Interviewer: Let's start with one loop of the target, where an aspartate and a glutamate sit side by side, just before a tyrosine. The target is a MoaD/ThiS family protein from Pontibacillus, and the binder is an antibody Fv. These are the starting sequences, each chain numbered straight through from its first residue.
Target: MVKVLLLAQFQEAAGRESVEMEAGGQTVAHVKSTLKENYNVLDLDHAQVTVNDEYKDMDTELSDGDTVAFIPPQS
Starting binder, heavy and light: VH: QVQLVESGPEMRKPGESLKISCKTSGYSSADDYIAWVRQLPGKGLQWMGIIKLGDGDTRYHPSVQGHVTMSTDSSLTTAYLQWSSLKASDTGIYYCARAYEVLRIPGVFGSWGQGTLVTVSS VL: DIQLTQSPDSLAVSLGERATINCKSSQSLYSSHARFNLLAWYQHKSGQPPKLLFFWASIRESGVSDRFSGSGSGTDFTLTIDNLQAEDVALYYCQHSYRPPYNFGQGTKLEIK

A model of the two together, with the target as the first chain:
Amino acid sequence: MVKVLLLAQFQEAAGRESVEMEAGGQTVAHVKSTLKENYNVLDLDHAQVTVNDEYKDMDTELSDGDTVAFIPPQS
Amino acid sequence: QVQLVESGPEMRKPGESLKISCKTSGYSSADDYIAWVRQLPGKGLQWMGIIKLGDGDTRYHPSVQGHVTMSTDSSLTTAYLQWSSLKASDTGIYYCARAYEVLRIPGVFGSWGQGTLVTVSS
Amino acid sequence: DIQLTQSPDSLAVSLGERATINCKSSQSLYSSHARFNLLAWYQHKSGQPPKLLFFWASIRESGVSDRFSGSGSGTDFTLTIDNLQAEDVALYYCQHSYRPPYNFGQGTKLEIK
Repeated sequence: MVKVLLLAQFQEAAGRESVEMEAGGQTVAHVKSTLKENYNVLDLDHAQVTVNDEYKDMDTELSDGDTVAFIPPQS
Repeated sequence: QVQLVESGPEMRKPGESLKISCKTSGYSSADDYIAWVRQLPGKGLQWMGIIKLGDGDTRYHPSVQGHVTMSTDSSLTTAYLQWSSLKASDTGIYYCARAYEVLRIPGVFGSWGQGTLVTVSS
Repeated sequence: DIQLTQSPDSLAVSLGERATINCKSSQSLYSSHARFNLLAWYQHKSGQPPKLLFFWASIRESGVSDRFSGSGSGTDFTLTIDNLQAEDVALYYCQHSYRPPYNFGQGTKLEIK
């Protein structure tokens, strides 16, 4: 299980602070696609991403127990 | 989702001890922080300190260092604020707040308890 | 310790107009690790707990009206409330999360003119 933290407008759109999903062995891009499909209103195209509190790219591979956060872009 | 419920109002005399609580409901984590923030009569908000639920790592504001003690319970769902000897100047409203940590920054307080009124008078 | 000074201490603004509240930090709040300025804004209404409005200077918290905006960098930050409504009457505080102690500013009282 991977924990996904949703901040600010992402949290508002999803109606929750976090989502847990089976994404071990998948990429951050897979998590992004799953969030878009399941929440329909998430605008993640410009979000920065962290994995375990480090900025990462969308092709980063995830493991069980990882925490992913989507951070809104600076205004 | 996460709610913080504080213990009820307290009345005490100077020199008495007191322990107030802040209980989390919903999901909590050993990596979460609970901050205590007070408002004394006629004053603004004052950050008093912060405690990490999982290991009890604590930072105090210098103005309350040595006067209060912050702790957690073994279930990691409750934080406490404690005085061994209250002063009349401790009269005020005491809020707990949950800090979620992103990028190892625990200072964003998105969830707050309802506040505990502490009255200390002779 | 990092000190935050708000200005003004109080202001009165007509309904429908713009309110502007400033916060100045004694040192830069920019974190190269986070890539953000570590300042938050809170609204505190009588009889209620404080409510987070913005964190990291400009990121709007869930449930906060788009009439509010947060801006600034380094040592100078601004909270702006457009189209002021009666429910916006409150005390407003900035707070930093750069390093302990995580001090609040002294607060700004907003009233309807």
What does the antibody do at that aspartate?

Designer: That is D53 of the target, followed by E54 and Y55. In the starting model, heavy L103 makes a backbone hydrogen bond to D53, and heavy R104 lies against it. Light A34 and R35 handle Y55 next door. Around them, the target offers greasy L7 and I71, basic K3, and acidic E17 and E20. All of this is computed: the complexes are predicted structures, and binding is judged from how their interfaces score, not from any measurement.

Interviewer: The first design changes two residues of heavy CDR-H3, R98->T/V102->T. Claim: this variant and the starting binder, which is the best design so far, bind the target about equally. True or false?

Designer: False; the variant is predicted to bind far worse, so the starting binder stays the best. Heavy R98 had a salt bridge with target E17, and heavy V102 lay against L7. The variant has no reliable modelled pose, so its new contacts can't be read. Threonine has no charge to offer E17, which may be part of the loss.

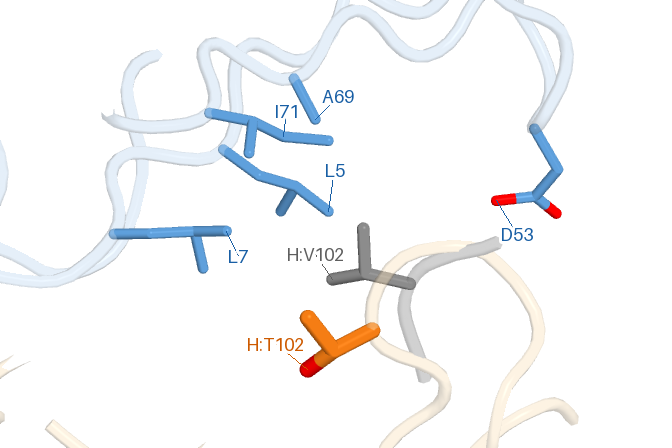
Heavy V102->T, old side chain gray and new one orange, laid onto the earlier design's pose near target L5, L7, D53, A69 and I71 in blue. Only one of the repeated predictions is pictured each time, with dashes for its possible hydrogen bonds; the text follows the consensus of the predictions, so the two can differ.

Interviewer: Next, heavy Y27->T in CDR-H1, heavy V102->I/L103->Y in CDR-H3, and light R35->N in CDR-L1. Can you please tell me, is this variant better, worse, or the same as the best design so far?

Designer: Far worse, by prediction, and it is set aside. Heavy L103 touched target T50, D53 and Y55, while light R35 lay on Y55 and made a backbone hydrogen bond to Q74. Heavy Y27 only grazed K3. The model can't place the variant dependably. Tyrosine may be too bulky where leucine sat, but four mutations came together and none can be singled out.

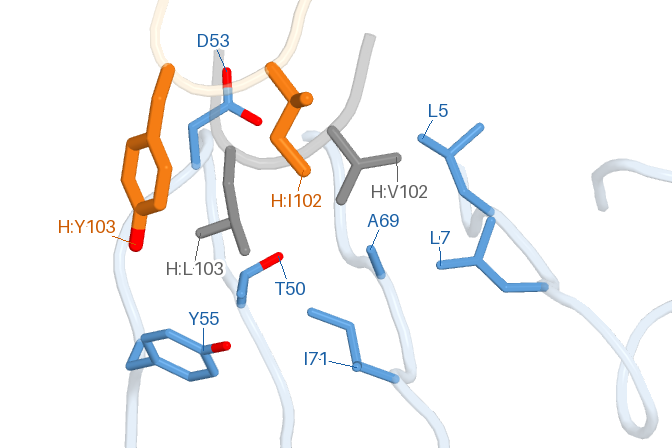
Heavy L103->Y and V102->I, laid onto the earlier design's pose, with target L5, L7, T50, D53, Y55, A69 and I71.

Interviewer: Then heavy L103->V/R104->N and light F55->Q/S62->Y, the last two at and beside CDR-L2. True or false: these mutations would cost the binder some of its binding to the target?

Designer: True; a large loss is predicted, and the best design so far is unchanged. Light F55 rested on target L7 and A8, light S62 on E12, and heavy R104 on D53. No trustworthy pose replaces those contacts. One plausible factor is glutamine, a polar side chain put where an aromatic ring met greasy L7.

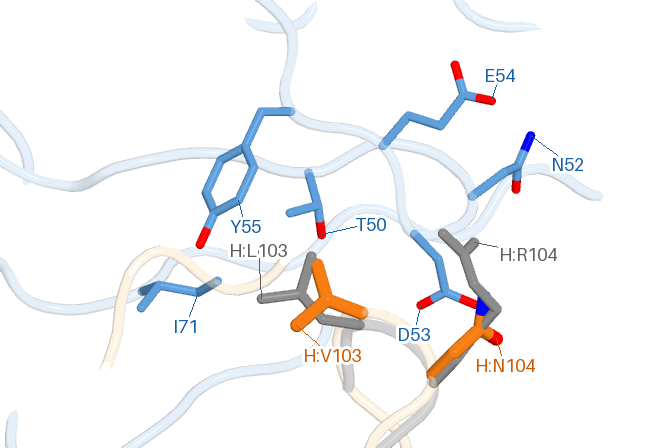
Heavy L103->V and R104->N, with target T50, N52, D53, E54, Y55 and I71.

Interviewer: Now a heavy-chain pair, A30->T in CDR-H1 and R104->K in CDR-H3. Does it compromise recognition of the target?

Designer: No, recognition is predicted to be about the same. It isn't a gain, so neither mutation is carried forward. Heavy residue 30 has no steady contact before or after. At 104, lysine lies against target D53 just as arginine did, presumably because both are long and positively charged.

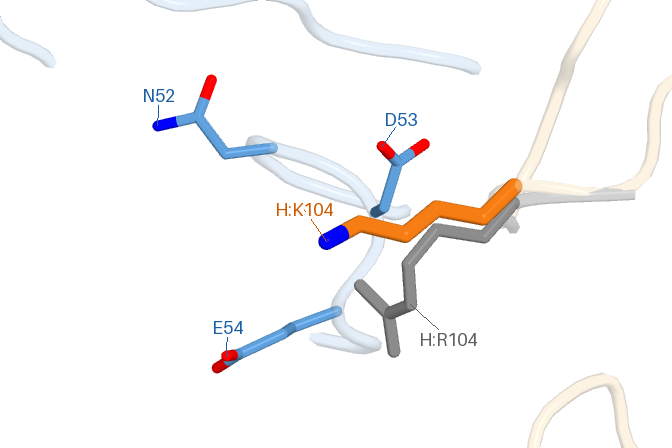
Heavy R104->K, with target N52, D53 and E54.

Interviewer: On the light chain, A34->T in CDR-L1 with R60->F in CDR-L2. Does the pair impair binding of this binder to the target?

Designer: Yes, binding is expected to be badly impaired, and the pair is dropped. Light A34 used its backbone to hydrogen-bond target Y55, and light R60 only brushed A8 and Q9. The variant's pose is too uncertain to compare. The larger threonine may disturb a tight spot, though the phenylalanine could matter too.

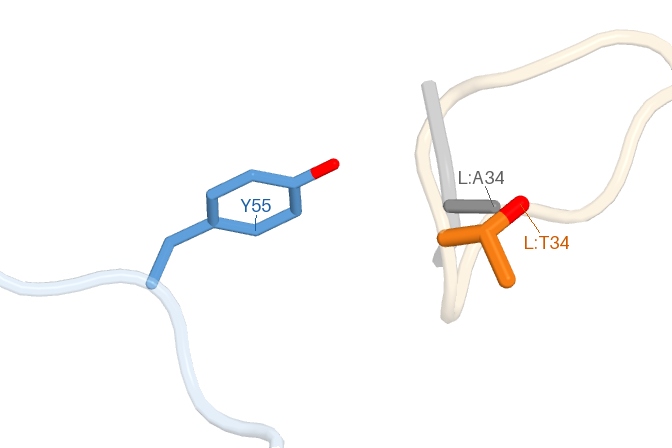
Light A34->T, with target Y55.

Interviewer: The next design is light F55->Y/S58->N. Claim: it and the best design so far bind the target about equally. True or false?

Designer: False; the variant is predicted to bind worse, so nothing changes. Light F55 sat on target L7 and A8, and light S58 merely grazed S75. The new contacts are unresolved. Tyrosine keeps the ring but adds a polar hydroxyl, which may suit the greasy L7 less well.

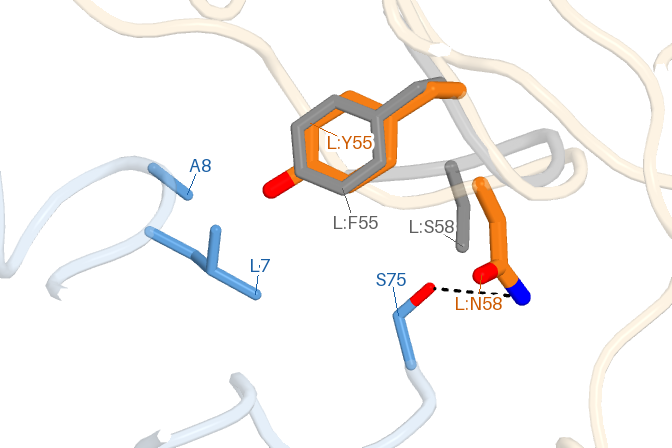
Light F55->Y and S58->N, with target L7, A8 and S75.

Interviewer: Back to position 104 with heavy R104->Y, alongside light E61->V in CDR-L2. Can you please tell me, is it better, worse, or the same as the best design so far?

Designer: Far worse, according to the prediction, and it goes no further. Heavy R104 lay on target D53; light E61 scarcely met Q11. There is no dependable pose for the pair. Tyrosine lacks the positive charge that suits D53, a likely contributor, but the light-chain mutation isn't ruled out.

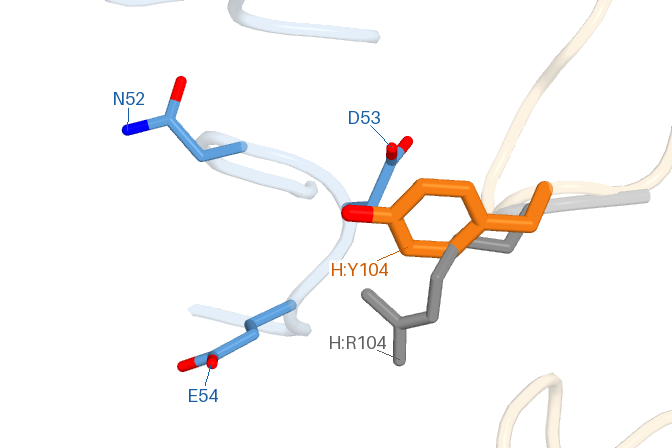
Heavy R104->Y, with target N52, D53 and E54.

Interviewer: Light R35->P/E61->D, in CDR-L1 and CDR-L2. True or false: this would cost the binder some of its binding to the target?

Designer: True, and the predicted loss is large; the starting binder remains the best. Light R35 covered target Y55 and held Q74 through its backbone. Light E61 had only a marginal contact with Q11. The model settles on no clear pose. Proline is short and rigid, so it probably can't stand in for arginine here.

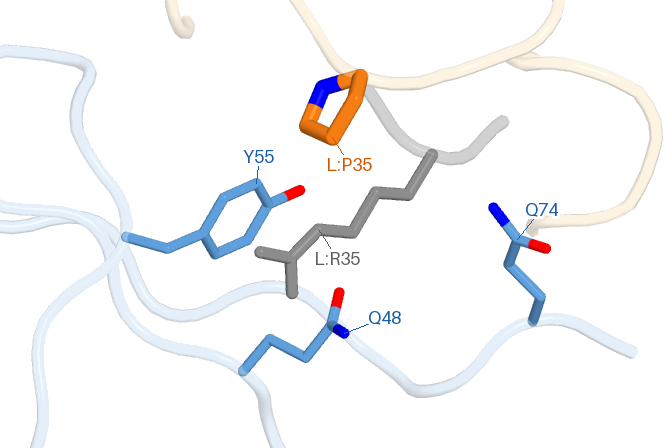
Light R35->P, with target Q48, Y55 and Q74.

Interviewer: Four mutations next: heavy E101->R/G110->W in CDR-H3, light H33->Y in CDR-L1 and light P100->D in CDR-L3. Does this compromise recognition of the target?

Designer: No, recognition is predicted to improve, and all four are carried forward as the new best design so far. Heavy E101 only skimmed target L5; R101 forms a salt bridge with D53, as opposite charges should. Heavy G110 touched nothing steadily, while W110 rests on L7. Light H33 had slight contact with D53 and Y55; Y33 hydrogen-bonds the backbone of D53. Light residue 100 has no steady contact either way. Elsewhere, heavy D32 gains a salt bridge with K3, heavy Y100 a hydrogen bond to E17, and heavy Y27 a contact with E20. The credit belongs to the set.

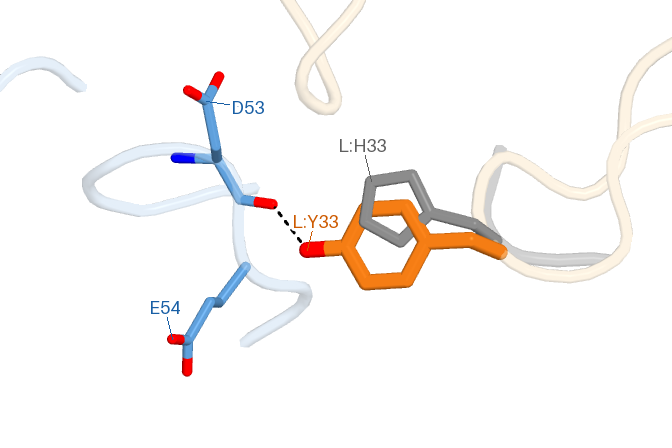
Light H33->Y, with target D53 and E54.

Interviewer: From that new best, the heavy chain takes S29->R/D32->Q in CDR-H1 and Y100->Q/R104->Y in CDR-H3. Does this impair binding of the binder to the target?

Designer: Yes, binding is predicted to be impaired, and the best design so far stands. Heavy S29 hydrogen-bonded target K3, whereas R29 brings a like charge up to it. Heavy D32 loses its salt bridge with K3. Q100 still touches L5 but not E17, and Y104 still touches D53. Heavy V102 gains L7. Crowding positive K3 while removing its acidic partner is a likely part of the problem.

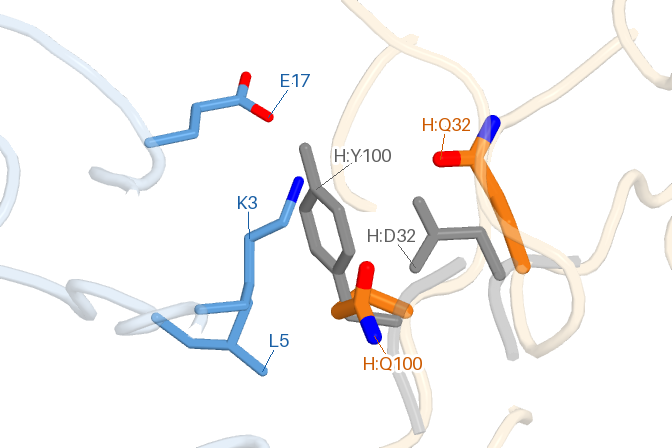
Heavy Y100->Q and D32->Q, with target K3, L5 and E17.

Interviewer: Heavy L103->K in CDR-H3 with light W56->Y in CDR-L2. Claim: this variant and the best design so far bind about equally. True or false?

Designer: False; the variant is predicted to bind far worse, and it is not kept. Heavy L103 lay against target T50, Y55 and I71, with its backbone bonded to D53. Light W56 covered L7 and I71. The variant's contacts can't be trusted. A charged lysine beside greasy I71 seems a poor match, though the tryptophan changed as well.

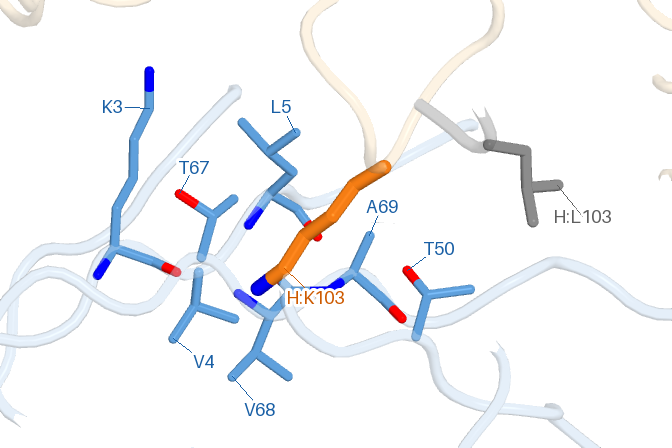
Heavy L103->K, laid onto the earlier design's pose, with target K3, V4, L5, T50, T67, V68 and A69.

Interviewer: Two light-chain mutations, Y33->L/W56->F. Can you please tell me, is the variant better, worse, or the same as the best design so far?

Designer: Worse, in the prediction, so both are dropped. L33 loses the hydrogen bond to the backbone of target D53 and just grazes Y55, which fits leucine having no polar group. F56 no longer holds L7 or I71 steadily. Light F55 picks up L7, but heavy Y27 lets go of E20.

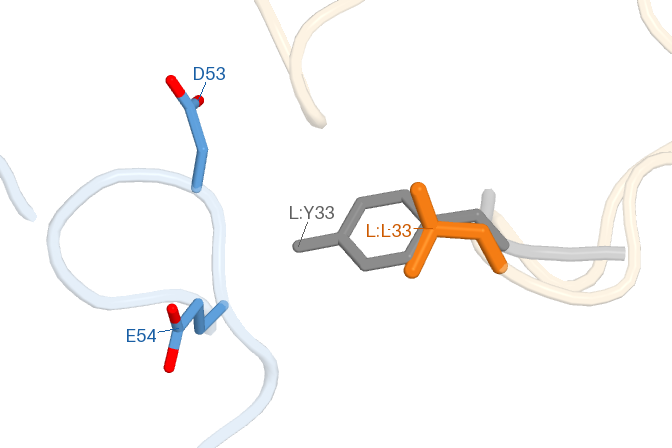
Light Y33->L, with target D53 and E54.

Interviewer: Staying in CDR-L2, light W56->V/I59->T. True or false: this would cost the binder some of its binding to the target?

Designer: True; much of it is predicted to go, and the best design so far is untouched. Light W56 covered target L7 and I71, and light I59 rested on P72. No firm pose emerges for the replacements. Valine offers far less surface than tryptophan, a probable factor, with the polar threonine perhaps adding to it.

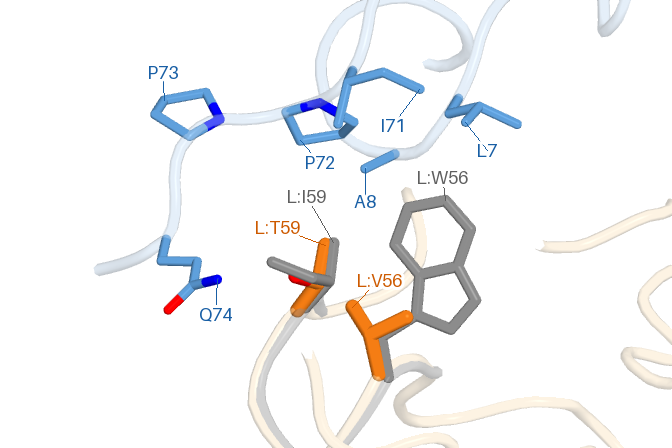
Light I59->T and W56->V, laid onto the earlier design's pose, with target L7, A8, I71, P72, P73 and Q74.

Interviewer: Now heavy Y27->K/S29->W in CDR-H1 with light W56->I/S62->Y in CDR-L2. Does this compromise recognition of the target?

Designer: Yes, recognition is predicted to be severely compromised, and none of the four is kept. Heavy Y27 touched target K3 and E20 and hydrogen-bonded E20; heavy S29 hydrogen-bonded K3. Light W56 held L7 and I71, and light S62 met Q11 and E12. The new pose is unresolved. A lysine facing K3 may repel it, but the mutations can't be separated.

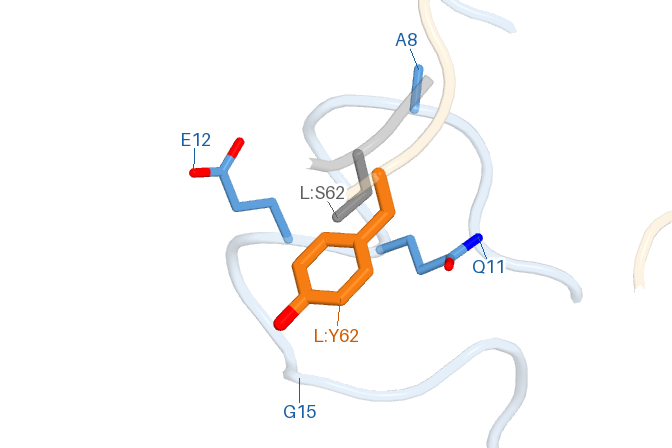
Light S62->Y, with target A8, Q11, E12 and G15.

Interviewer: Heavy R101->I/V102->T in CDR-H3 and light Y33->I/R35->L in CDR-L1. Does this impair binding of the binder to the target?

Designer: Yes, a severe loss is predicted, and the best design so far holds. I101 can't keep the salt bridge with target D53, and I33 loses the hydrogen bond to its backbone. L35 still covers Y55 but gives up the backbone bond to Q74. T102 does rest on L7. The whole pose shifts, and heavy CDR-H1 loses K3 and E20. New contacts from heavy Y100, L103 and W110 don't make up for it. Removing polar partners from charged D53 probably hurts.

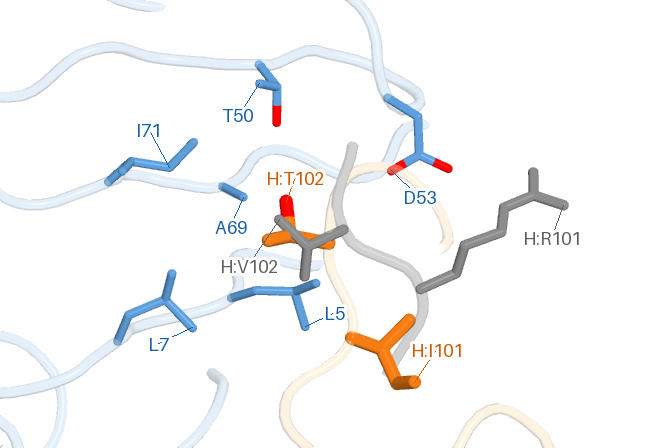
Heavy V102->T and R101->I, with target L5, L7, T50, D53, A69 and I71.

Interviewer: Heavy Y27->F in CDR-H1, heavy R98->P/L103->Y in CDR-H3 and light R35->T in CDR-L1. Claim: this variant and the best design so far bind about equally. True or false?

Designer: False; the variant is predicted to bind far worse and is discarded. Heavy L103 was touching target T50, Y55 and I71, and light R35 was holding Y55 and Q74. Heavy Y27 met K3 and E20, while heavy R98 barely reached E17. The variant lacks a believable pose. Threonine is much shorter than arginine and may not cover Y55, but that is one suspect among four.

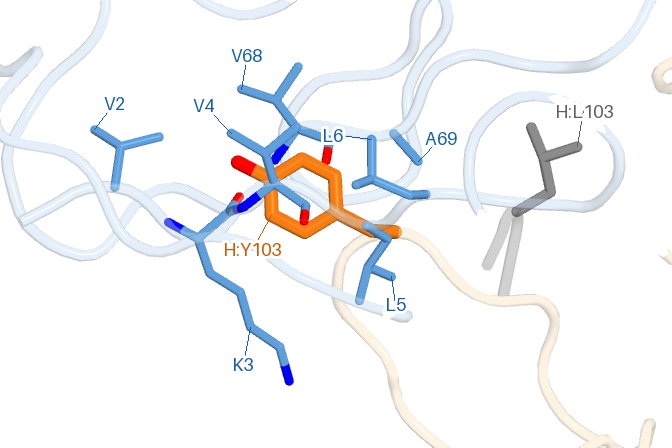
Heavy L103->Y, laid onto the earlier design's pose, with target V2, K3, V4, L5, L6, V68 and A69.

Interviewer: And heavy R104->K/P106->D, both in CDR-H3. Can you please tell me, is it better, worse, or the same as the best design so far?

Designer: Far better, by prediction, and both mutations are carried forward. K104 still lies on target D53, without the backbone hydrogen bond R104 had. Heavy residue 106 has no steady contact before or after, and heavy Y27 loses E20. The contacts don't explain so large a gain.

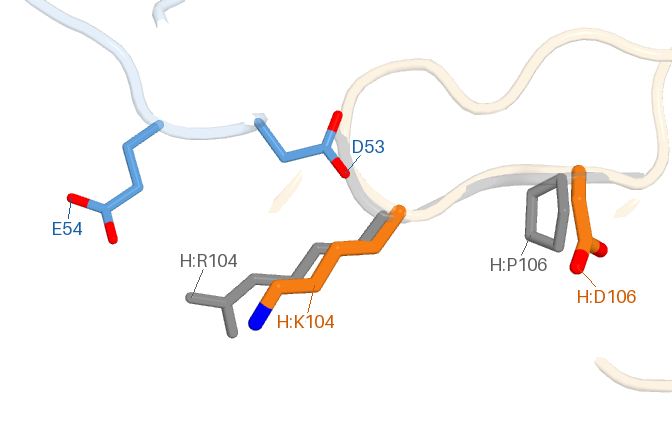
Heavy R104->K and P106->D, with target D53 and E54.

Interviewer: So which design ends up as the overall best?

Designer: That last one. It carries heavy E101->R/R104->K/P106->D/G110->W and light H33->Y/P100->D, and it is predicted to bind far better than the starting binder.
Final binder, heavy and light: VH: QVQLVESGPEMRKPGESLKISCKTSGYSSADDYIAWVRQLPGKGLQWMGIIKLGDGDTRYHPSVQGHVTMSTDSSLTTAYLQWSSLKASDTGIYYCARAYRVLKIDGVFWSWGQGTLVTVSS VL: DIQLTQSPDSLAVSLGERATINCKSSQSLYSSYARFNLLAWYQHKSGQPPKLLFFWASIRESGVSDRFSGSGSGTDFTLTIDNLQAEDVALYYCQHSYRDPYNFGQGTKLEIK

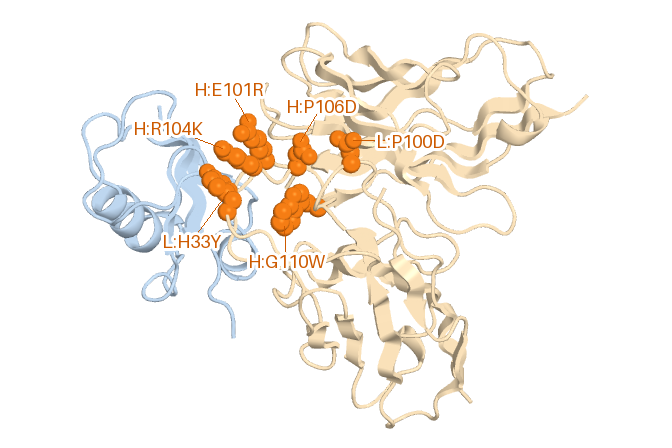
The whole final complex, target pale blue and binder pale orange, with the side chains that differ from the start as orange spheres.

Interviewer: What does this target want from a binder?

Designer: The predictions favor surrounding D53 with positive charge and hydrogen bonds. Heavy R101 makes a salt bridge with it, light Y33 bonds its backbone, and heavy 104 does well as arginine or lysine; asparagine and tyrosine there appeared only in losing combinations. Heavy 103 should stay leucine, since valine, tyrosine and lysine all came with large losses, though never alone.

On the greasy side, light W56 covers L7 and I71, and every replacement tried, aromatic or aliphatic, came with a loss. Light F55 is best left as phenylalanine, and heavy W110 adds contact with L7. Light R35 looks worth keeping for Y55 and Q74. K3 favors an acidic partner, heavy D32, and extra positive charge near it is best avoided.

Most of these mutations were tried in groups, so they are leads rather than proven rules. The aspartate at heavy 106 is a reminder that a residue without steady contacts may still matter, for reasons these models don't show.